Engineer: The target is a DUF192 domain-containing protein from Gemmatimonadota: MKLVTVTNRARGAQLGHRVEVADGFWTRLRGLLGRKGLDTGGGLLLTPCRGVHMMGMRFALDVLLLDGGRRVVGMYRDLAPGKRTRLHGEARHALELPAGTIERTGTREGDELTW

The starting binder is a 126-residue nanobody: EVQLQASGGGLVQAGGSLRLSCAASGRTLNIIAMAWFRQAPGKEREFVTAINWVWDITSYTDSVKGRFTISRDNAKNTVYLEMNSLKPEDTAVYYCATVRGGRYDEYTRESDFEYWGQGTQVTVSS

Predicted starting complex, target first:
């Protein structure tokens, strides 16, 4: 399983340093399903992806939708179990992070991320 | 566990129509998408179409666009495949597939699906 560090270049802030990349068959299937939480510094990068849902999840997440240039085009703070994002037509990636990460890092729409 | 029952196959003349159905039973909570794949003799199983009802989107392989329509029953975990303008190359065993708790908007690869039906034969005579 691939791990990356995701940084918000616009804010000079690290979003996570043990972010799992879900671009394989079974990691795309499961995501964070079955877990009871996500540790600080962890996360899941879903690619390709234009939207995510929280059906069957046990905890809330912060979710960022990113375009092909890795710029934030959608933000969802504290997305609760059973909820979903809209589909963001220009998105290419979704980044799932511990709830509170967006606020802690000051991340905003248009920010460019790196990994 | 989830069980899938595919039905509605048969023999039909080229240019004809068939309607397949796939019903899910068992632990169906959090099923969010269903797909049809097909396997012709001597070939690998290939994606045909899928529907994701979290966002009400459908996907089709190019060779069936405009001829096939996937839909679902609003009250049940059942999907239908209306197949029109059938061609001999549509001859295959058609399998339905689903996933519980999937996270993506599109599910088009065989490995994206967890549960599989037994399949139903579609034969299109020339």
């Amino acid at each position: 399983m691939k791990l990356v560090t995701v940084t918000n270049r616009a804010r000079g802030a690290q979003l996570g340093h043990r972010v799992e990349v879900a671009d394989g068959f079974w990691t795309r299937l499961r995501g964070l399903l079955g877990r009871k939480g996500l540790d600080t510094g962890g996360g899941l990068l879903l690619t390709p992806c234009r939207g995510v849902h929280m059906m069957g999840m046990r905890f809330a997440l912060d979710v960022l939708l990113l375009d092909g240039g890795r710029r934030v085009v959608g933000m969802y703070r504290d997305l609760a179990p059973g909820k979903r994002t809209r589909l963001h037509g220009e998105a290419r990636h979704a980044l799932e992070l511990p709830a509170g990460t967006i606020e802690r890092t000051g991340t905003r729409e248009g920010d460019e991320l790196t990994w | 566990e989830v069980q899938l029952q595919a039905s509605g196959g048969g023999l039909v003349q080229a240019g004809g129509s068939l309607r397949l159905s796939c019903a899910a039973s068992g632990r169906t909570l959090n099923i969010i998408a269903m797909a049809w794949f097909r396997q012709a003799p001597g070939k690998e199983r290939e994606f045909v179409t899928a529907i994701n009802w979290v966002w009400d989107i459908t996907s089709y392989t190019d060779s069936v666009k405009g001829r096939f329509t996937i839909s679902r029953d609003n009250a049940k975990n059942t999907v239908y495949l209306e197949m029109n303008s059938l061609k001999p190359e549509d001859t295959a065993v058609y399998y339905c597939a689903t996933v519980r708790g999937g996270r993506y908007d599109e599910y088009t690869r065989e490995s994206d699906f967890e549960y599989w039906g037994q399949g139903t034969q579609v034969t299109v005579s020339s």

Numbering each chain sequentially, where do they meet?

Analyst: The structures and binding changes are all computed, with no lab measurement. The site is mostly target loops, plus strand residues such as L46 and E96. From the binder's CDR2, V54, W55 and I57 cover target H53 and L87. From CDR3, R103, D105 and D112 form salt bridges with target E96, R50 and R28, respectively.

Engineer: Might a variant with W55L and G102Y bind more poorly?

Analyst: Yes, poorer binding is expected. W55 lies against target G51, V52, H53 and L87, and G102's backbone hydrogen-bonds to H53. The variant cannot be placed reliably. Leucine may cover too little, or tyrosine may crowd the loop.

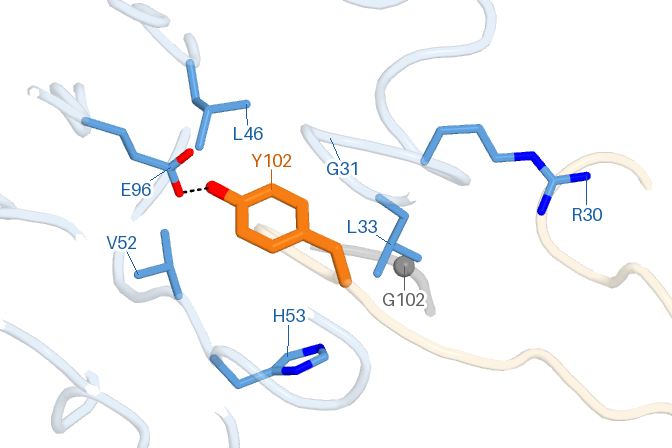
G102Y near target V52, H53 and E96, with the old side chain gray, the new orange and the target blue. In every panel, a dashed line is a polar contact in that particular model; the text goes by what most predictions agree on, which may be fewer bonds.

Engineer: Do I32V and Y104S make a weaker or stronger partner?

Analyst: Weaker, by prediction. I32, in CDR1, only grazes target H53, while Y104 rests on target R28 and L46 and hydrogen-bonds to A22's backbone. No dependable pose emerges to show which substitution matters.

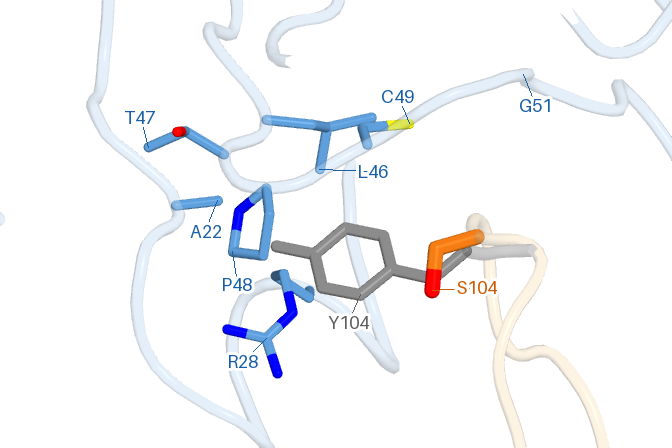
Y104S near target A22, R28 and L46.

Engineer: Characterise the outcome of R103H with Y104S.

Analyst: Impaired predicted binding, with the docking uncertain. R103 bonds to target H53's backbone and pairs with E96. Histidine, shorter and mostly neutral, may be unable to bridge the two, though Y104's ring is lost as well.

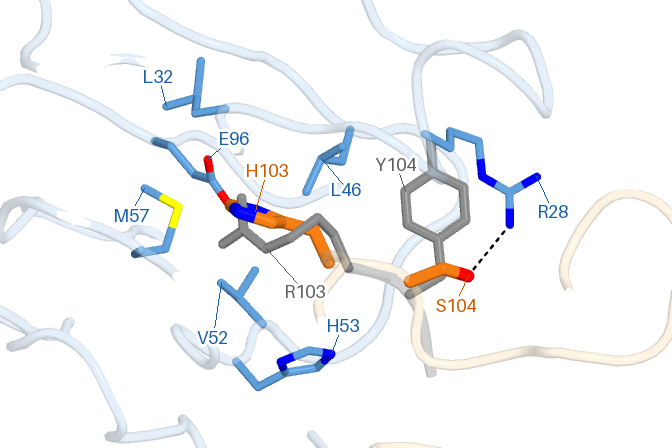
R103H and Y104S near target L46, H53 and E96.

Engineer: Is G102Q with R109F a gain or a loss?

Analyst: A predicted loss. R109 has no stable target contact, whereas G102 bonds to target H53. That turn may need glycine's flexibility, though there is no trustworthy pose to confirm it.

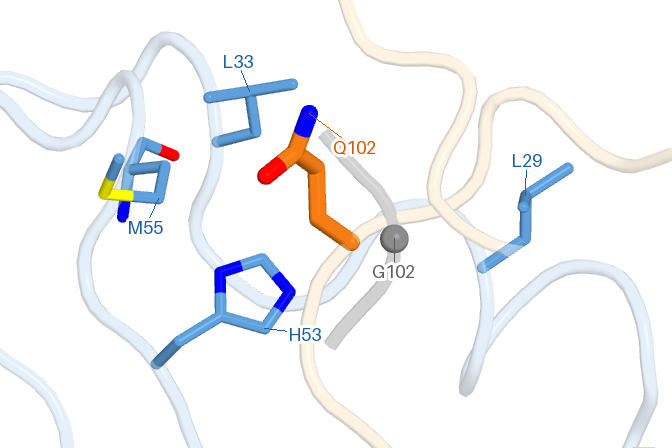
G102Q near target L29, L33 and H53.

Engineer: Do N30G and R103H compromise binding?

Analyst: Yes, in the prediction. N30, in CDR1, only brushes target M55 and G56, so losing R103's bonds seems the likelier cause. The variant's own contacts are unresolved.

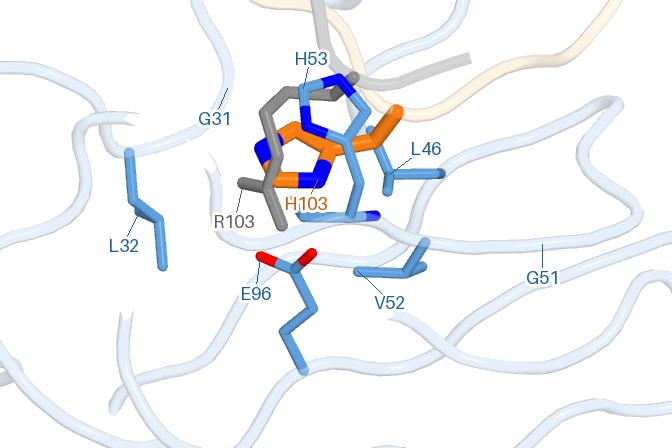
R103H near target L32, H53 and E96.

Engineer: Assume W55S and Y104E are introduced. Does binding drop?

Analyst: Yes, it is predicted to drop, and no clear pose forms. Two aromatic rings go, one from target H53 and L87, the other from R28 and L46. Polar replacements probably cover those surfaces poorly.

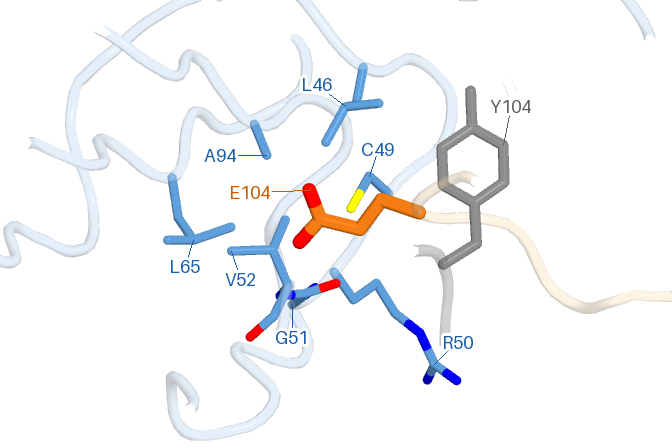
Y104E, overlaid on the earlier design's pose, near target L46, C49 and R50.

Engineer: Might R100V with Y104S bind more poorly?

Analyst: No, predicted binding is similar, so the starting design stays. R100 has no lasting contact, and valine just reaches target L29. S104 trades tyrosine's packing for glancing contact with target C49, G51 and H53, while binder R103 gains a backbone-to-backbone bond with H53. The tyrosine seems dispensable in this pairing.

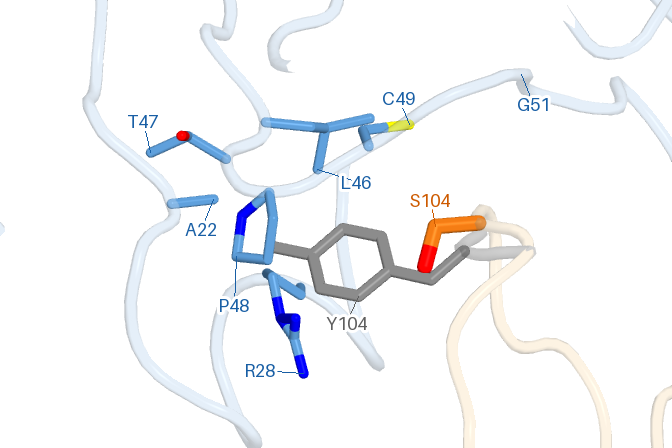
Y104S near target L46, C49 and G51.

Engineer: Is the R103Y, Y104S variant a weaker or stronger partner?

Analyst: Weaker, as modelled, and its placement is unreliable. Tyrosine lacks the charge that pairs R103 with target E96, and its rigid ring may fit badly beside H53. Since Y104S is tolerated alongside R100V, suspicion falls on position 103.

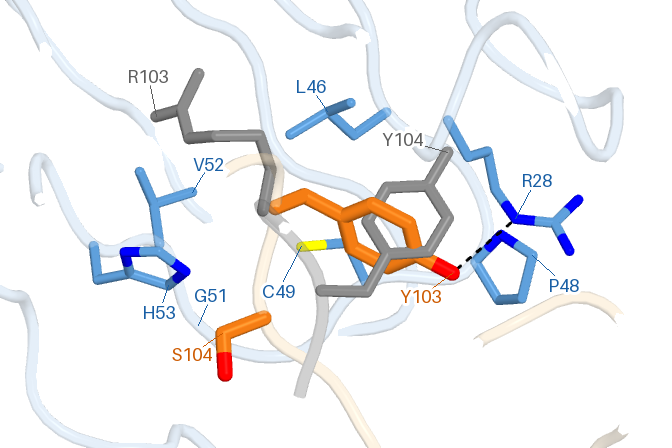
R103Y and Y104S near target L46, V52 and H53.

Engineer: Characterise the outcome of R103Q with Y104G.

Analyst: Improved predicted binding, and this becomes the best design so far. Q103 replaces the salt bridge to target E96 with a hydrogen bond, sits against G31 and bonds to the backbones of L32 and H53. G104 makes only light contact. Binder W55 also gains target R84, and binder G102 a backbone bond with target L29. Removing the ring may let glutamine's amide, both donor and acceptor, settle in, but neither substitution is isolated.

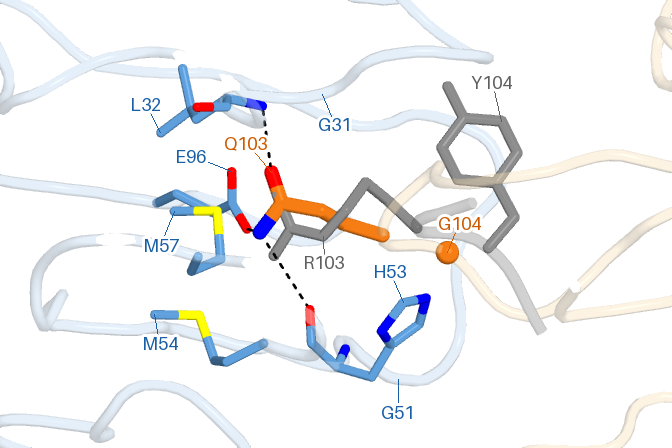
R103Q and Y104G near target G31, L32, H53 and E96.

Engineer: On that design, is W55H with D105F a gain or a loss?

Analyst: A large predicted loss, leaving no credible pose. W55 spreads across target G51, V52, H53, R84 and L87 and bonds to T85's backbone; histidine offers less surface. D105 holds target R50 by both a salt bridge and a bond to its backbone, which phenylalanine's side chain cannot do. Either loss could be responsible.

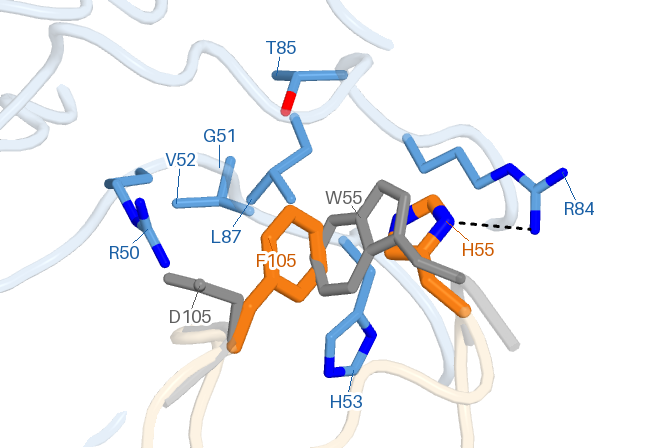
W55H and D105F near target R50, H53, T85 and L87.

Engineer: Do G104T and R109H compromise binding relative to the best design so far?

Analyst: Yes, they are predicted to. Threonine presses on target L46 and C49, which glycine only skims, and H109 removes a positive charge near target R28. Both look helpful, but binder E106 loses its backbone bond to R28. Perhaps the branched threonine shifts the loop.

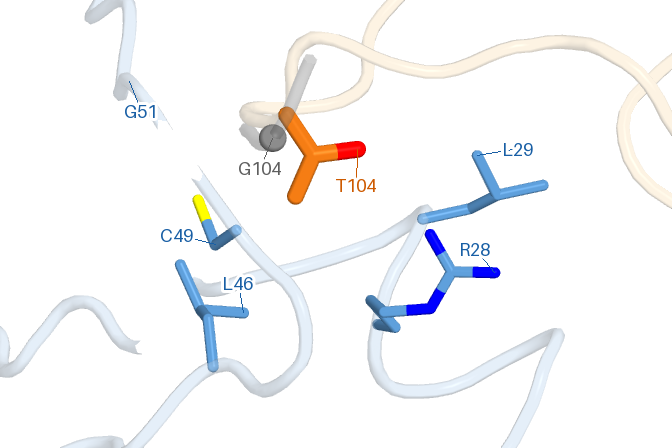
G104T near target R28, L46 and C49.

Engineer: Assume I32S and V54Y are introduced. Does binding drop?

Analyst: No, it is predicted to stay level, and neither is kept. Serine retains only a trace of I32's contact with target H53. Y54, like valine, lies on target H53 and M55 and keeps the backbone bond to R84, though it stops packing against R84. A backbone bond needs no particular side chain, which may explain the tolerance.

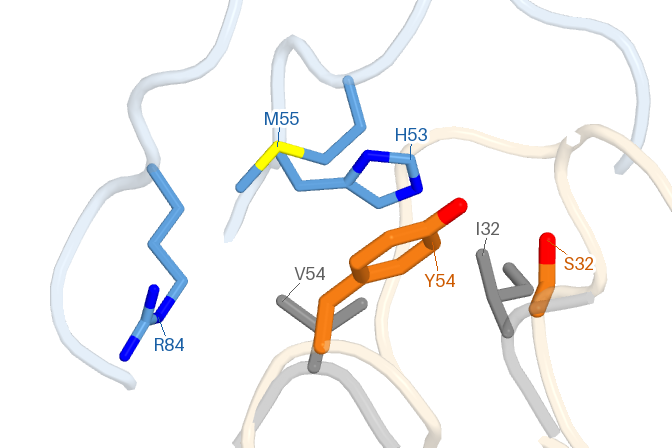
V54Y and I32S near target H53, M55 and R84.

Engineer: Might E106R with R109W bind more poorly?

Analyst: No, similar binding is expected, and the best design so far stands. W109 exchanges a like-charge encounter with target R28 for packing on F25. However, R106 gives up the backbone bond to R28 and brings positive charge near target R50. Binder V99 also loses target L29, and binder D112 its salt bridge with R28. The gains and losses plausibly cancel.

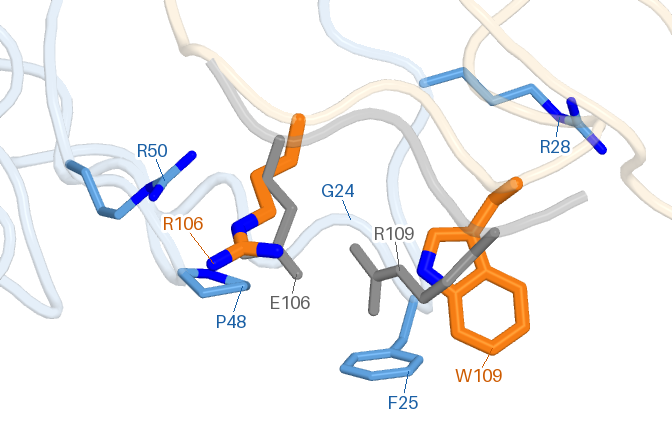
E106R and R109W near target F25, R28 and R50.

Engineer: Do V99A and G101H make a weaker or stronger partner?

Analyst: Stronger, by prediction, and both are carried forward. Alanine gives up valine's contact with target L29, while H101 settles against target L33, which glycine hardly reaches. The added surface may outweigh the loss, though the two effects cannot be separated.

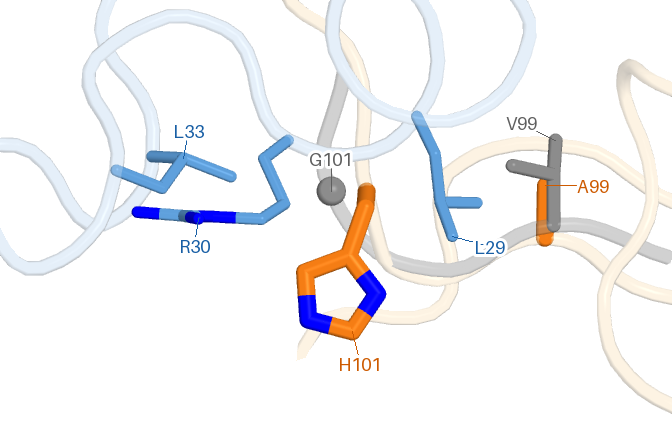
G101H and V99A near target L29, R30 and L33.

Engineer: Characterise the outcome of Q103K with E106Y.

Analyst: Impaired predicted binding. K103 forms a salt bridge with target E96, lies along L46 and M57 and keeps the H53 bonds, but loses glutamine's bond to L32's backbone. Y106 covers target P48, C49 and R50 and bonds to R50, where glutamate made only faint contacts. These richer contacts do not readily explain the decline; the L32 bond may matter, or burying lysine's charge may be costly.

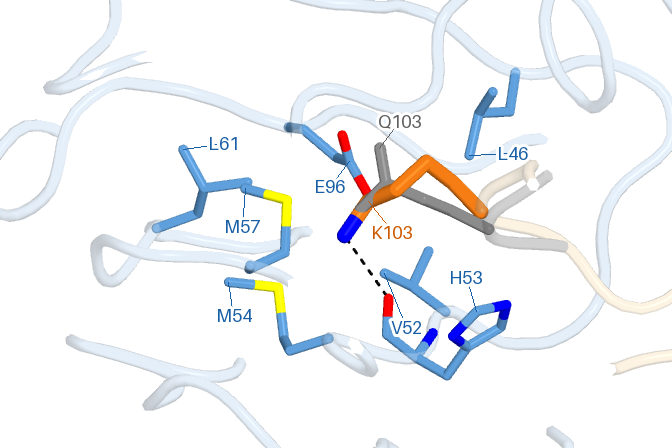
Q103K near target L46, H53, M57 and E96.

Engineer: Is Q103H with D105M a gain or a loss?

Analyst: A large predicted loss, with no settled pose. Histidine probably cannot reproduce glutamine's bonds to target L32, H53 and E96, and methionine has no charge to pair with R50. Both variants that replace D105 fare very badly, though each also changes another well-connected residue.

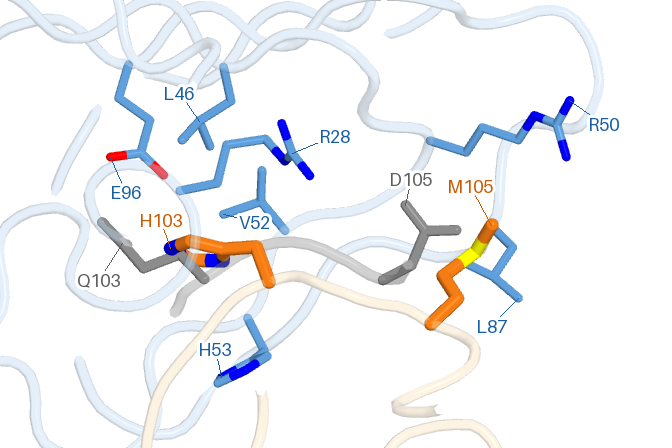
Q103H and D105M near target R50, H53, L87 and E96.

Engineer: Do Q103V and G104S compromise binding?

Analyst: Yes, severely, in the prediction. Valine's side chain cannot hydrogen-bond to target L32, H53 or E96, and serine adds bulk where glycine skims target L46 and C49. The lost amide seems the likelier cause, but the variant cannot be positioned well enough to tell.

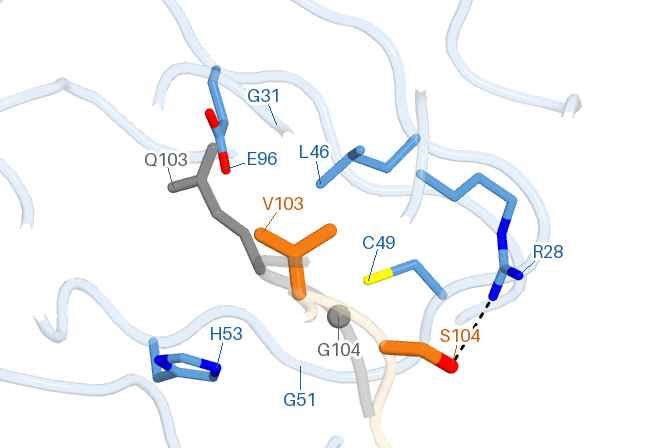
Q103V and G104S near target L46, H53 and E96.

Engineer: Assume R100V and E114D are introduced. Does binding drop?

Analyst: No, it is predicted to rise, and both are kept. E114 rests on target L29, whereas the shorter D114 forms a salt bridge with target R30. V100 lightly touches target L33, where arginine had no stable contact. Binder Q103 and D112 also gain backbone bonds to R30. Removing the binder's positive charge may help that target arginine approach, but the credit belongs to the pair.

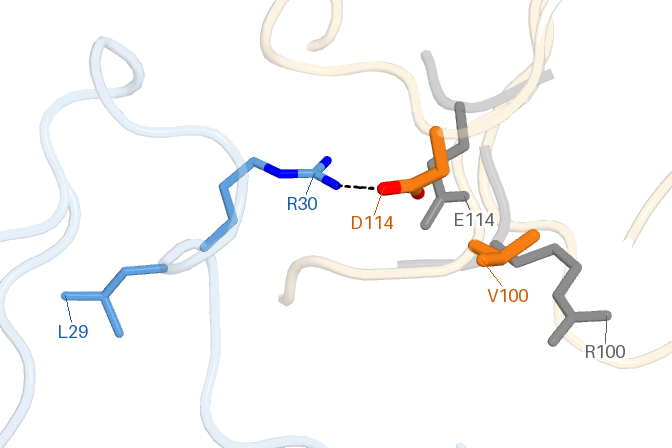
E114D and R100V near target L29 and R30.

Engineer: Which design is best overall?

Analyst: That variant, carrying V99A, R100V, G101H, R103Q, Y104G and E114D, all in CDR3: EVQLQASGGGLVQAGGSLRLSCAASGRTLNIIAMAWFRQAPGKEREFVTAINWVWDITSYTDSVKGRFTISRDNAKNTVYLEMNSLKPEDTAVYYCATAVHGQGDEYTRESDFDYWGQGTQVTVSS

Its predicted binding is far better than the starting design's, and its modelled interface is moderately confident.

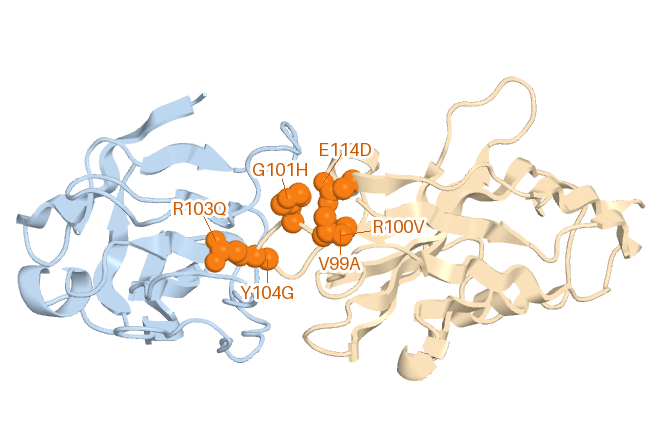
The final complex, with the target pale blue, the binder pale orange and the changed side chains as orange spheres.

Engineer: What does this target want from a binder?

Analyst: The predictions favor a broad aromatic at binder position 55, tryptophan covering target H53 and L87, supported by I32, V54 and I57. In CDR3 they favor glutamine at 103, bonding to target E96 and the backbones of L32 and H53, with a glycine on each side. Aspartates at 105 and 114 answer target R50 and R30, and histidine at 101, with small nonpolar residues at 99 and 100, suits the target loop around R30 and L33.

They disfavor shrinking W55, enlarging G102, making D105 hydrophobic, or putting histidine, tyrosine, lysine or valine at 103. Positions 32 and 54 appear more forgiving. Each preference is inferred from paired substitutions, and extra contacts alone do not ensure better predicted binding.